Nanobody mutations and binding to an anti-sigma factor antagonist

The target is an anti-sigma factor antagonist from Bacteroidia: MNIETKQVNSITIMKLGETNRLYALNANIAKEKMNEFLSQPKSRLIVDFEEISFIDSSGFGALLSALKTSKEHKSFIKLCNINKDVMELIELMQLDSIFDILQDQTACINSFSSVE

The starting nanobody, numbered sequentially rather than by an antibody scheme: QVQLVESGGGVVQPGRSLRLSCAASGFTQTIFYDGWYRQAPGKQRELVASIFIIVGFLNYADSVKGRFTISRDNSKNTMYLQMNSLKPEDTAVYYCATLALPGYSHSTYWGQGTQVTVSS

Co-folded model of the target and the binder:
Amino acid sequence: MNIETKQVNSITIMKLGETNRLYALNANIAKEKMNEFLSQPKSRLIVDFEEISFIDSSGFGALLSALKTSKEHKSFIKLCNINKDVMELIELMQLDSIFDILQDQTACINSFSSVE
Amino acid sequence: QVQLVESGGGVVQPGRSLRLSCAASGFTQTIFYDGWYRQAPGKQRELVASIFIIVGFLNYADSVKGRFTISRDNSKNTMYLQMNSLKPEDTAVYYCATLALPGYSHSTYWGQGTQVTVSS
Repeated sequence: MNIETKQVNSITIMKLGETNRLYALNANIAKEKMNEFLSQPKSRLIVDFEEISFIDSSGFGALLSALKTSKEHKSFIKLCNINKDVMELIELMQLDSIFDILQDQTACINSFSSVE
Repeated sequence: QVQLVESGGGVVQPGRSLRLSCAASGFTQTIFYDGWYRQAPGKQRELVASIFIIVGFLNYADSVKGRFTISRDNSKNTMYLQMNSLKPEDTAVYYCATLALPGYSHSTYWGQGTQVTVSS
């Protein structure tokens, strides 16, 4: 897994790449990277799933760890570019009620730039 | 054969407690998610509490936070919901659900439900 990051107006955009899976072999790497940013108070993280077509239990565990870290540190995480197969699992588990999920990077960026 | 069996429902007065159990059997794959859902008459099924087993993450509906506690005994493959300070609005059929994700597929399993009635 390759994790590319960039900054846009004090927002970190993290793109998960060089694999189509977020799963047992790479979930800890993704978790540690997300938590590195989210442990900083008021940090703003966007995670882009454009290349990811499958997430297993370890992958969802990494996302839940990141959500917990964001709540503990009053930082923010948004998810985008989630394909239909992964979104179906998210809806089944009602994770769409606890994660902030938007269409793409632009939608996530705009949601941060609205009234604060 | 995979089975989920709920138990512990009943009729109780407001302010009292109940403990629901969900016994799971027949699983050959790794279970990663257990959840309690409820459905009141005329309403849609809603999530009450869940546990992501591998990471130990717990999630509660706002309406039950501080009153309900989800737990799991991995040795018995049994999930529990401790329901304290019960209110009439907690009246519903309570269902357990379990999710297993082998490979690129997933399987969702539901119990048949147990009735909880909170009335004076």

Every structure and every shift in binding described here is a computed prediction, unconfirmed by measurement.

We begin with V55I/G103A. The binder's V55, in CDR2, rests on target G61, and its G103, in CDR3, grazes target F54. Good idea or bad idea for binding? Neither, really: predicted binding holds steady, and the starting design remains the running best. The longer isoleucine reaches target L64 as well as G61, apparently to little benefit, and the alanine makes no lasting contact.

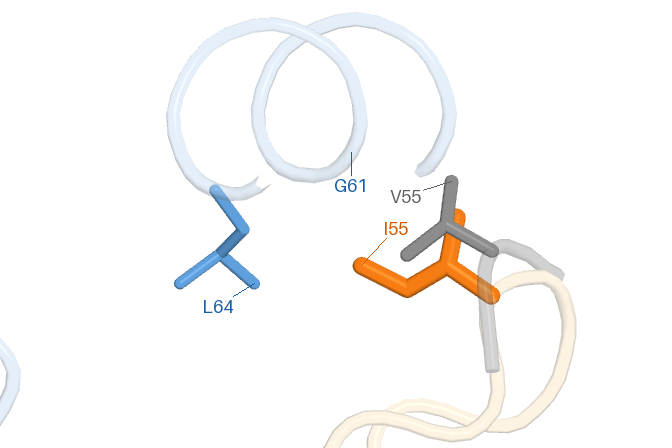
V55I beside target G61 and L64, with the old side chain gray, the new one orange and target residues blue. Throughout, dashed lines are the polar contacts of just the one model drawn; the description keeps to bonds found in a majority of the models.

The binder's F52 lies against target L64, M93 and L95, V55 meets G61, and F57 brushes L64 and L67. Does F52W/V55Y/F57Y do anything to binding at all? Yes, it is predicted to weaken it, so we set it aside. The variant has no reliably modelled position on the target. Three larger side chains may crowd CDR2, though none can be singled out.

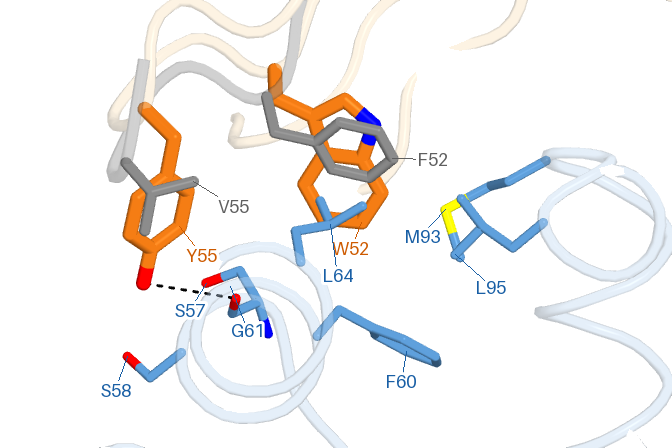
F52W and V55Y, with target residues including G61, L64, M93 and L95.

F52Y/Y104T alters that same phenylalanine and a CDR3 tyrosine, which hydrogen-bonds to target R21 and leans on R21 and F54. Does the variant gain or lose affinity? Neither; computed affinity is about unchanged, and the running best stays. Binder Y52 touches target L64, L95 and I98 and hydrogen-bonds to the M93 backbone, while T104 has no steady partner. Binder V55 picks up target S65 and K68, and F57 picks up K71, but Y33 loses M93. Gains and losses may cancel.

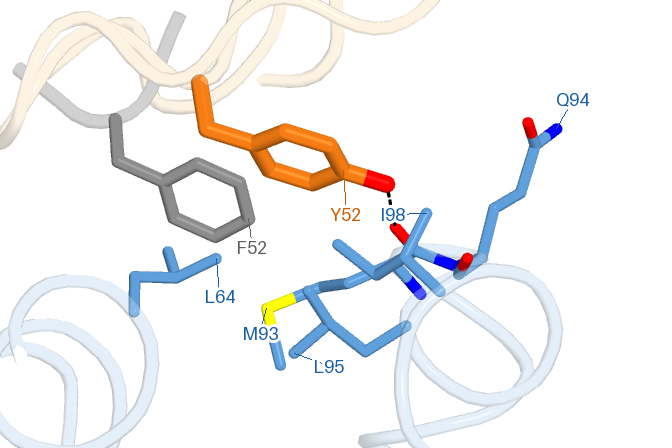
F52Y among target L64, M93, Q94, L95 and I98.

Now take Y33R/I54F/G103R/Y104L. The binder's Y33, in CDR1, sits on target M93; I54 and G103 skim target S57 and F54, respectively; and Y104 holds target R21. What's the predicted effect? Negative, and we keep none of it. No trustworthy complex emerges to explain why, but a charged arginine may be a poor neighbour for the target's greasy methionine.

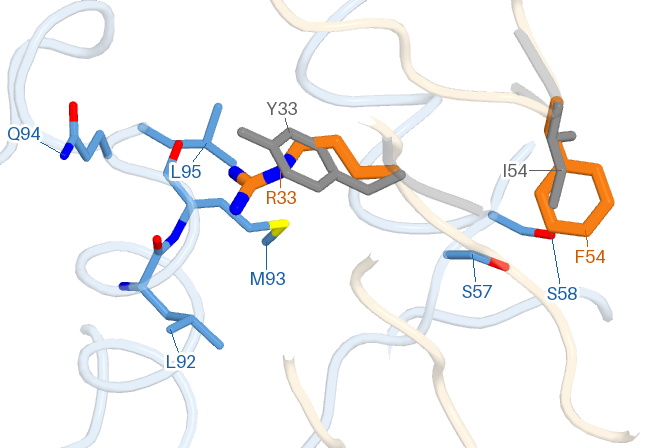
Y33R and I54F laid onto the earlier design's pose, near target S57, S58 and M93.

V55A/F57Y shrinks the binder's valine on target G61 and adds a hydroxyl to the ring brushing target L64 and L67. Where does it land relative to the running best? On par, by prediction, so it is not adopted. Both new side chains meet target L64, and the tyrosine also reaches I98. This part of CDR2 seems to allow more than one arrangement.

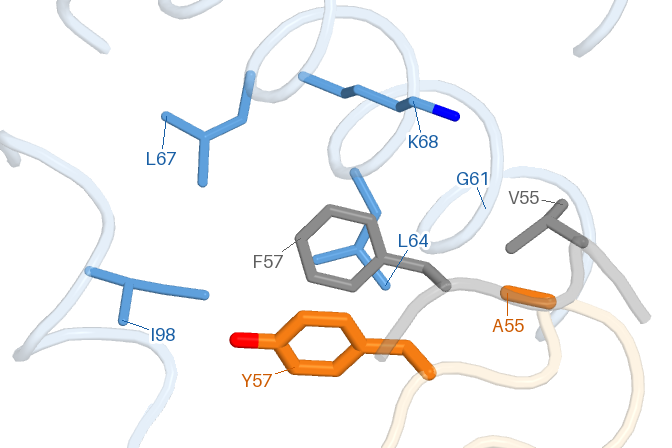
F57Y and V55A, with target G61, L64, L67, K68 and I98.

The binder's F32, in CDR1, presses on target S57, F60 and M93; V55 meets G61; and H106, in CDR3, rests on L89. Is F32W/V55I/H106N a good idea or a bad one? A good one: predicted affinity rises, and this becomes the running best. W32 keeps the same partners with a broader ring, and binder I55 only grazes target G61 and L64. N106 retains target L89 and adds a hydrogen bond to the backbone of the target's I55. The ring and the bond are both plausible contributors, but we cannot separate them.

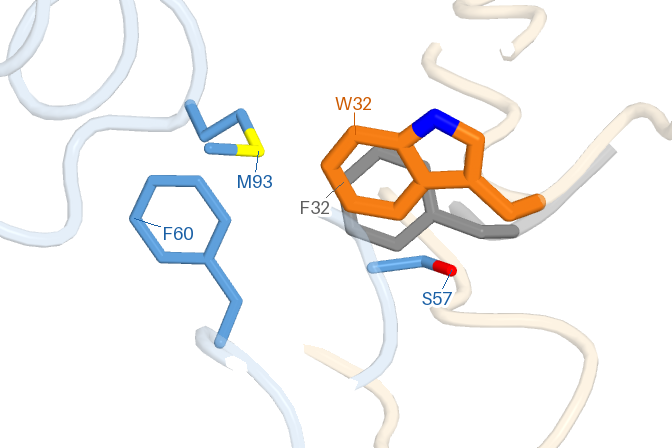
F32W against target S57, F60 and M93.

Y33M/S105Y/N106Y replaces the binder's tyrosine on target M93, a serine skimming target F54, and that backbone-bonded asparagine. Does it do anything to binding? Yes, it greatly weakens predicted binding and is dropped. The binding geometry is uncertain, but a bulky tyrosine probably cannot reproduce the short asparagine's hydrogen bond, and position 33 loses its ring as well.

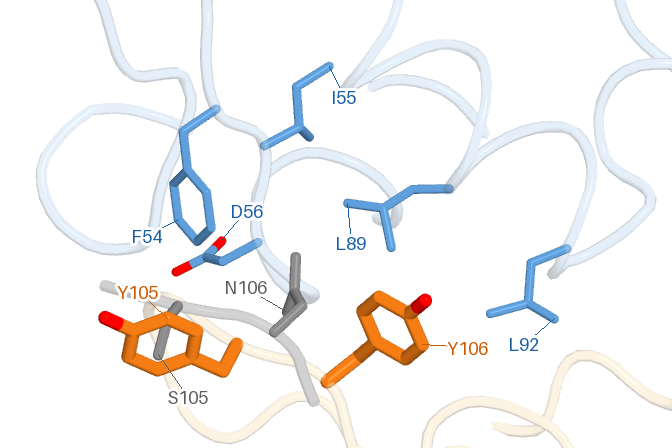
N106Y and S105Y, with target F54, I55, D56, L89 and L92.

In the running best, binder F57 lies on target L64 and I98, G103 grazes F54, and T108, in CDR3, touches L92. Does F57G/G103Y/T108I gain or lose affinity? It is predicted to lose affinity, so we leave it behind. With no dependable structure, we can only suspect that glycine gives up useful hydrophobic contact at 57, or that tyrosine strains the loop at 103.

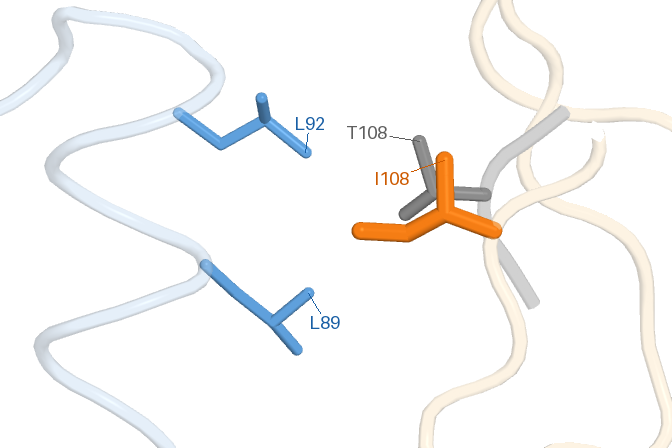
T108I beside target L89 and L92.

L101H/Y104W/S105G lies wholly in CDR3, where L101 contacts target D56, Y104 contacts target R21 and F54, and S105 brushes F54. Its predicted effect? Neutral, and the running best stands. H101 now meets target F54, W104 keeps R21, and G105 still brushes F54. This stretch appears fairly forgiving.

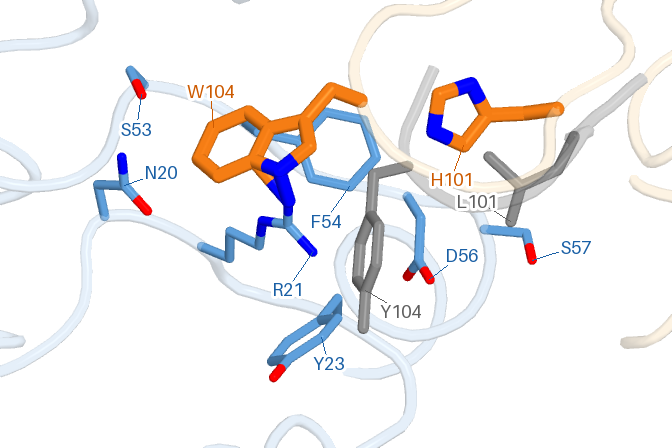
Y104W and L101H, with target residues including R21, F54 and D56.

Consider W32Y/I55F/Y104W. The binder's W32 covers target S57, F60 and M93, its I55 skims G61 and L64, and its Y104 leans on R21 and F54. Where does this variant land? Far below the running best in predicted binding, with no convincing placement, so it is discarded. Since Y104W was tolerated in other company, suspicion falls more on the smaller ring at 32 or the added bulk at 55.

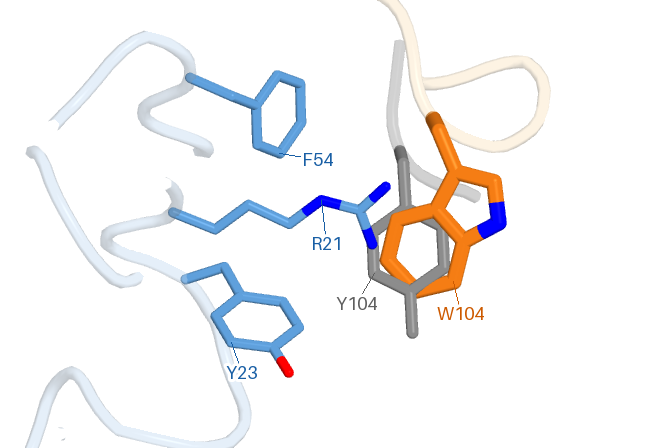
Y104W near target R21, Y23 and F54.

W32A/G103M/N106M changes that tryptophan, the glycine near target F54, and the asparagine bonded to the target's I55 backbone. Good idea or bad? Bad; predicted binding drops sharply, and we pass over it. The new contacts cannot be trusted, but alanine removes a broad packing surface and methionine lacks asparagine's amide. Either loss could be costly.

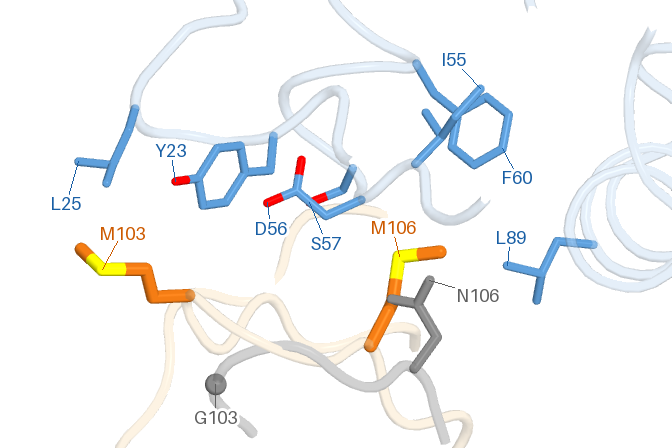
N106M and G103M, with target residues including I55, D56 and L89.

The binder's Y33 touches target M93, F52 touches M93 and L95, and N59, in CDR2, just reaches M93 and Q94. Does Y33F/F52D/N59V move binding at all? Yes, computed binding is far weaker, and the running best is retained. No clear bound arrangement is found. One likely problem is the aspartate, since burying a charge against methionine and leucine strips away its water and offers nothing in return.

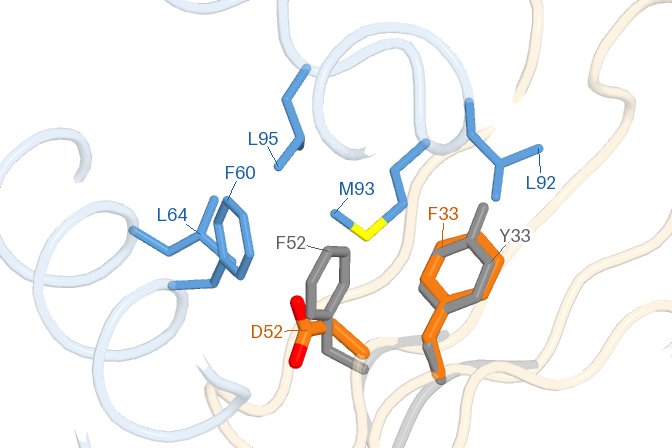
F52D and Y33F laid onto the earlier design's pose, near target L64, M93 and L95.

F52I/L99I puts isoleucine in place of the binder's ring on target M93 and L95, and of a CDR3 leucine that also touches M93. Is affinity gained or lost? Gained, by a large predicted margin, and we have a new running best. I52 fits against target S57 and M93, while I99 spans L89, L92 and M93; binder L101 lets go of target D56. These branched side chains may fit more snugly around the methionine, though the credit belongs to the pair.

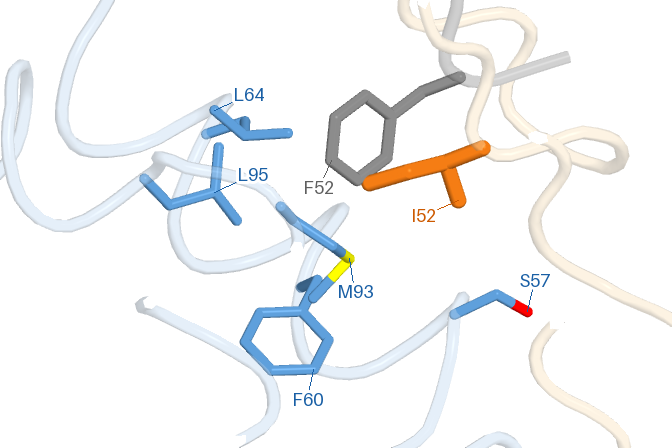
F52I among target S57, F60, L64, M93 and L95.

The binder's I55 now rests on target G61, Y104 lies along target R21 and bonds to it through the backbone, and T108 touches target L92. What's the predicted effect of I55V/Y104R/T108V? Positive, and all three are carried forward. V55 keeps G61 and V108 keeps L92. R104 preserves the backbone bond but puts a positive charge near R21. The contacts do not clearly explain the gain; perhaps valine suits the target's leucine better than polar threonine does.

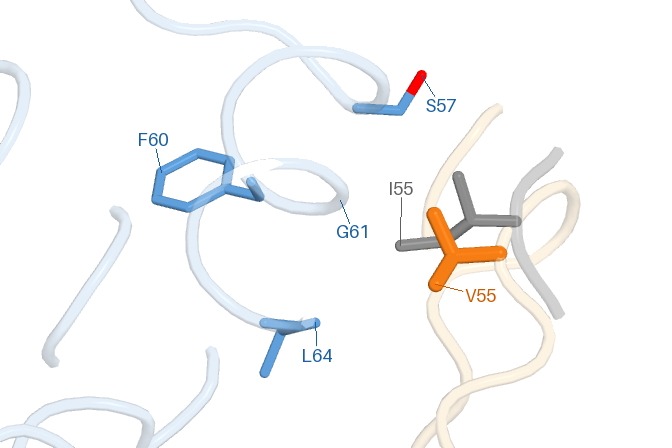
I55V with target S57, F60, G61 and L64.

Binder W32 now contacts target D56, S57, F60 and M93, Y33 meets M93, and F57 meets L64 and L95. N106 touches target F54 and L89 and keeps its hydrogen bond. Where does W32Y/Y33H/F57I/N106L land against the running best? Far below it, by prediction, and it goes no further. There is no reliable complex to inspect, but shrinking three aromatics and removing an amide probably disturbs too much of the interface.

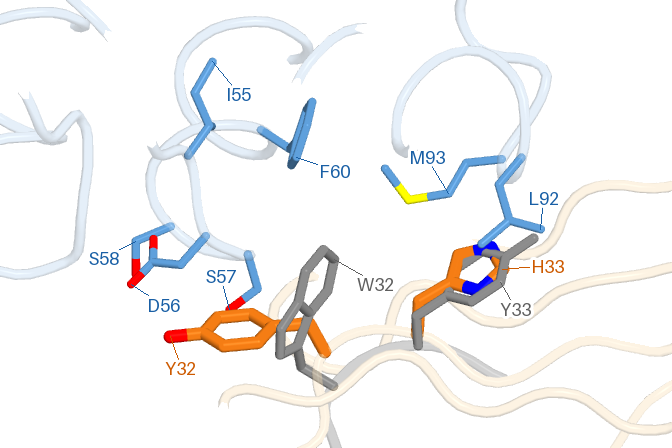
W32Y and Y33H laid onto the earlier design's pose, near target D56, S57, F60 and M93.

How about I52S/S105Y, where the binder's isoleucine fits against target S57 and M93 and its serine grazes target F54? Good idea or bad? Bad; modelled binding falls steeply, and neither mutation is kept. S52 makes no lasting contact, and Y105 still only grazes F54. Binder W32, V55 and F57 also lose target D56, G61 and L64, respectively, suggesting that hydrophobic bulk at 52 helps seat its neighbours.

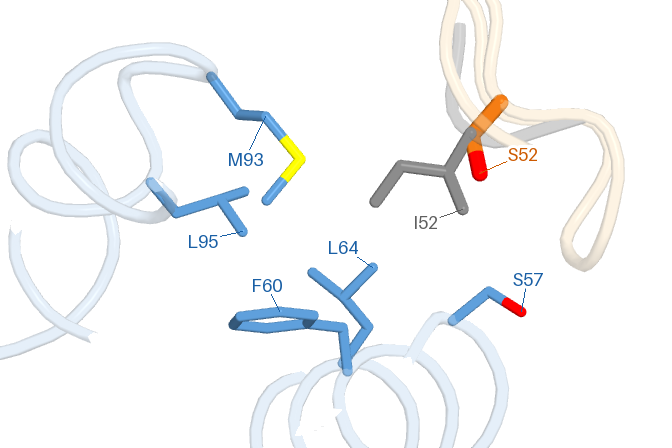
I52S among target S57, F60, L64, M93 and L95.

Turn to D34M/L101S/P102D/R104Y. The binder's D34, in CDR1, and P102, in CDR3, have no steady target contact; L101 rests on target F54; and R104 is backbone-bonded to the like-charged target R21. Does this do anything to binding? Yes, it strengthens predicted binding and becomes the running best. Y104 lies against R21, and binder G103 gains a backbone hydrogen bond to it. S101 only skims F54, while M34 and D102 stay out of steady contact. Relief of charge repulsion is a plausible reason, though changes in loop shape could contribute.

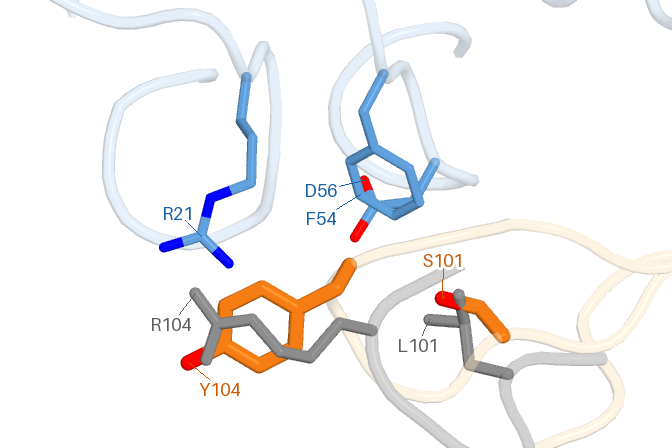
R104Y and L101S, with target R21, F54 and D56.

S101G/Y104R/S105R replaces the two binder serines that brush target F54 and the tyrosine on target R21. Does it gain or lose affinity? Neither; expected affinity is about the same, and the running best stays. G101 loses contact, R104 grazes R21 and F54, and R105 grazes F54. Arginine is evidently tolerated here, which cautions against crediting the previous round to charge relief alone.

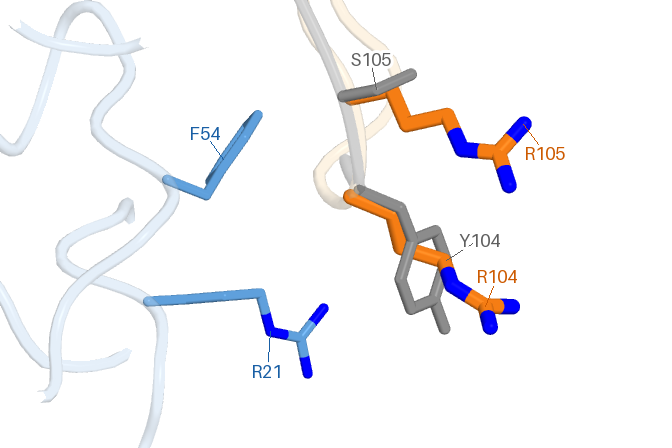
Y104R and S105R beside target R21 and F54.

The best design overall comes from the D34M/L101S/P102D/R104Y round. It differs from the start by F32W/D34M/F52I/L99I/L101S/P102D/H106N/T108V, ranks far above it in predicted binding, and has a confidently modelled interface.

Its sequence: QVQLVESGGGVVQPGRSLRLSCAASGFTQTIWYMGWYRQAPGKQRELVASIIIIVGFLNYADSVKGRFTISRDNSKNTMYLQMNSLKPEDTAVYYCATIASDGYSNSVYWGQGTQVTVSS

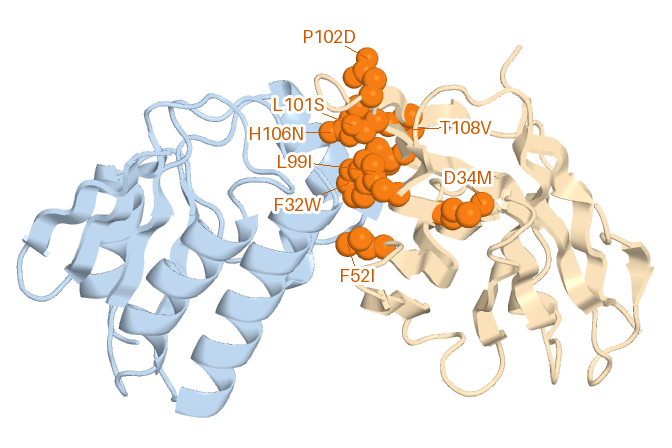
The whole final complex, with the target pale blue, the binder pale orange and side chains that differ from the start as orange spheres.

So what does this target want from a binder? The predictions favor close hydrophobic packing around target M93 and nearby F60, L89 and L92. The binder supplies it with aromatics at 32 and 33, isoleucines at 52 and 99, and valine at 108, while its V55 covers target G61 and its F57 covers L64 and L95. The framework joins in, with Y37 and W110 on target L92 and L47 on Q94.

Around that core, the favored design offers polar side chains to the target's backbone: binder N106 to target I55, N59 to M93, and Y37 to L92. Binder positions 101 to 105, near target R21 and F54, accept more varied chemistry.

The predictions disfavor variants with a small polar or charged residue at binder position 52, a large aromatic at 55, or replacements for W32, Y33 or N106. Each of those mutations came with others, so treat them as patterns to avoid whose individual costs remain uncertain.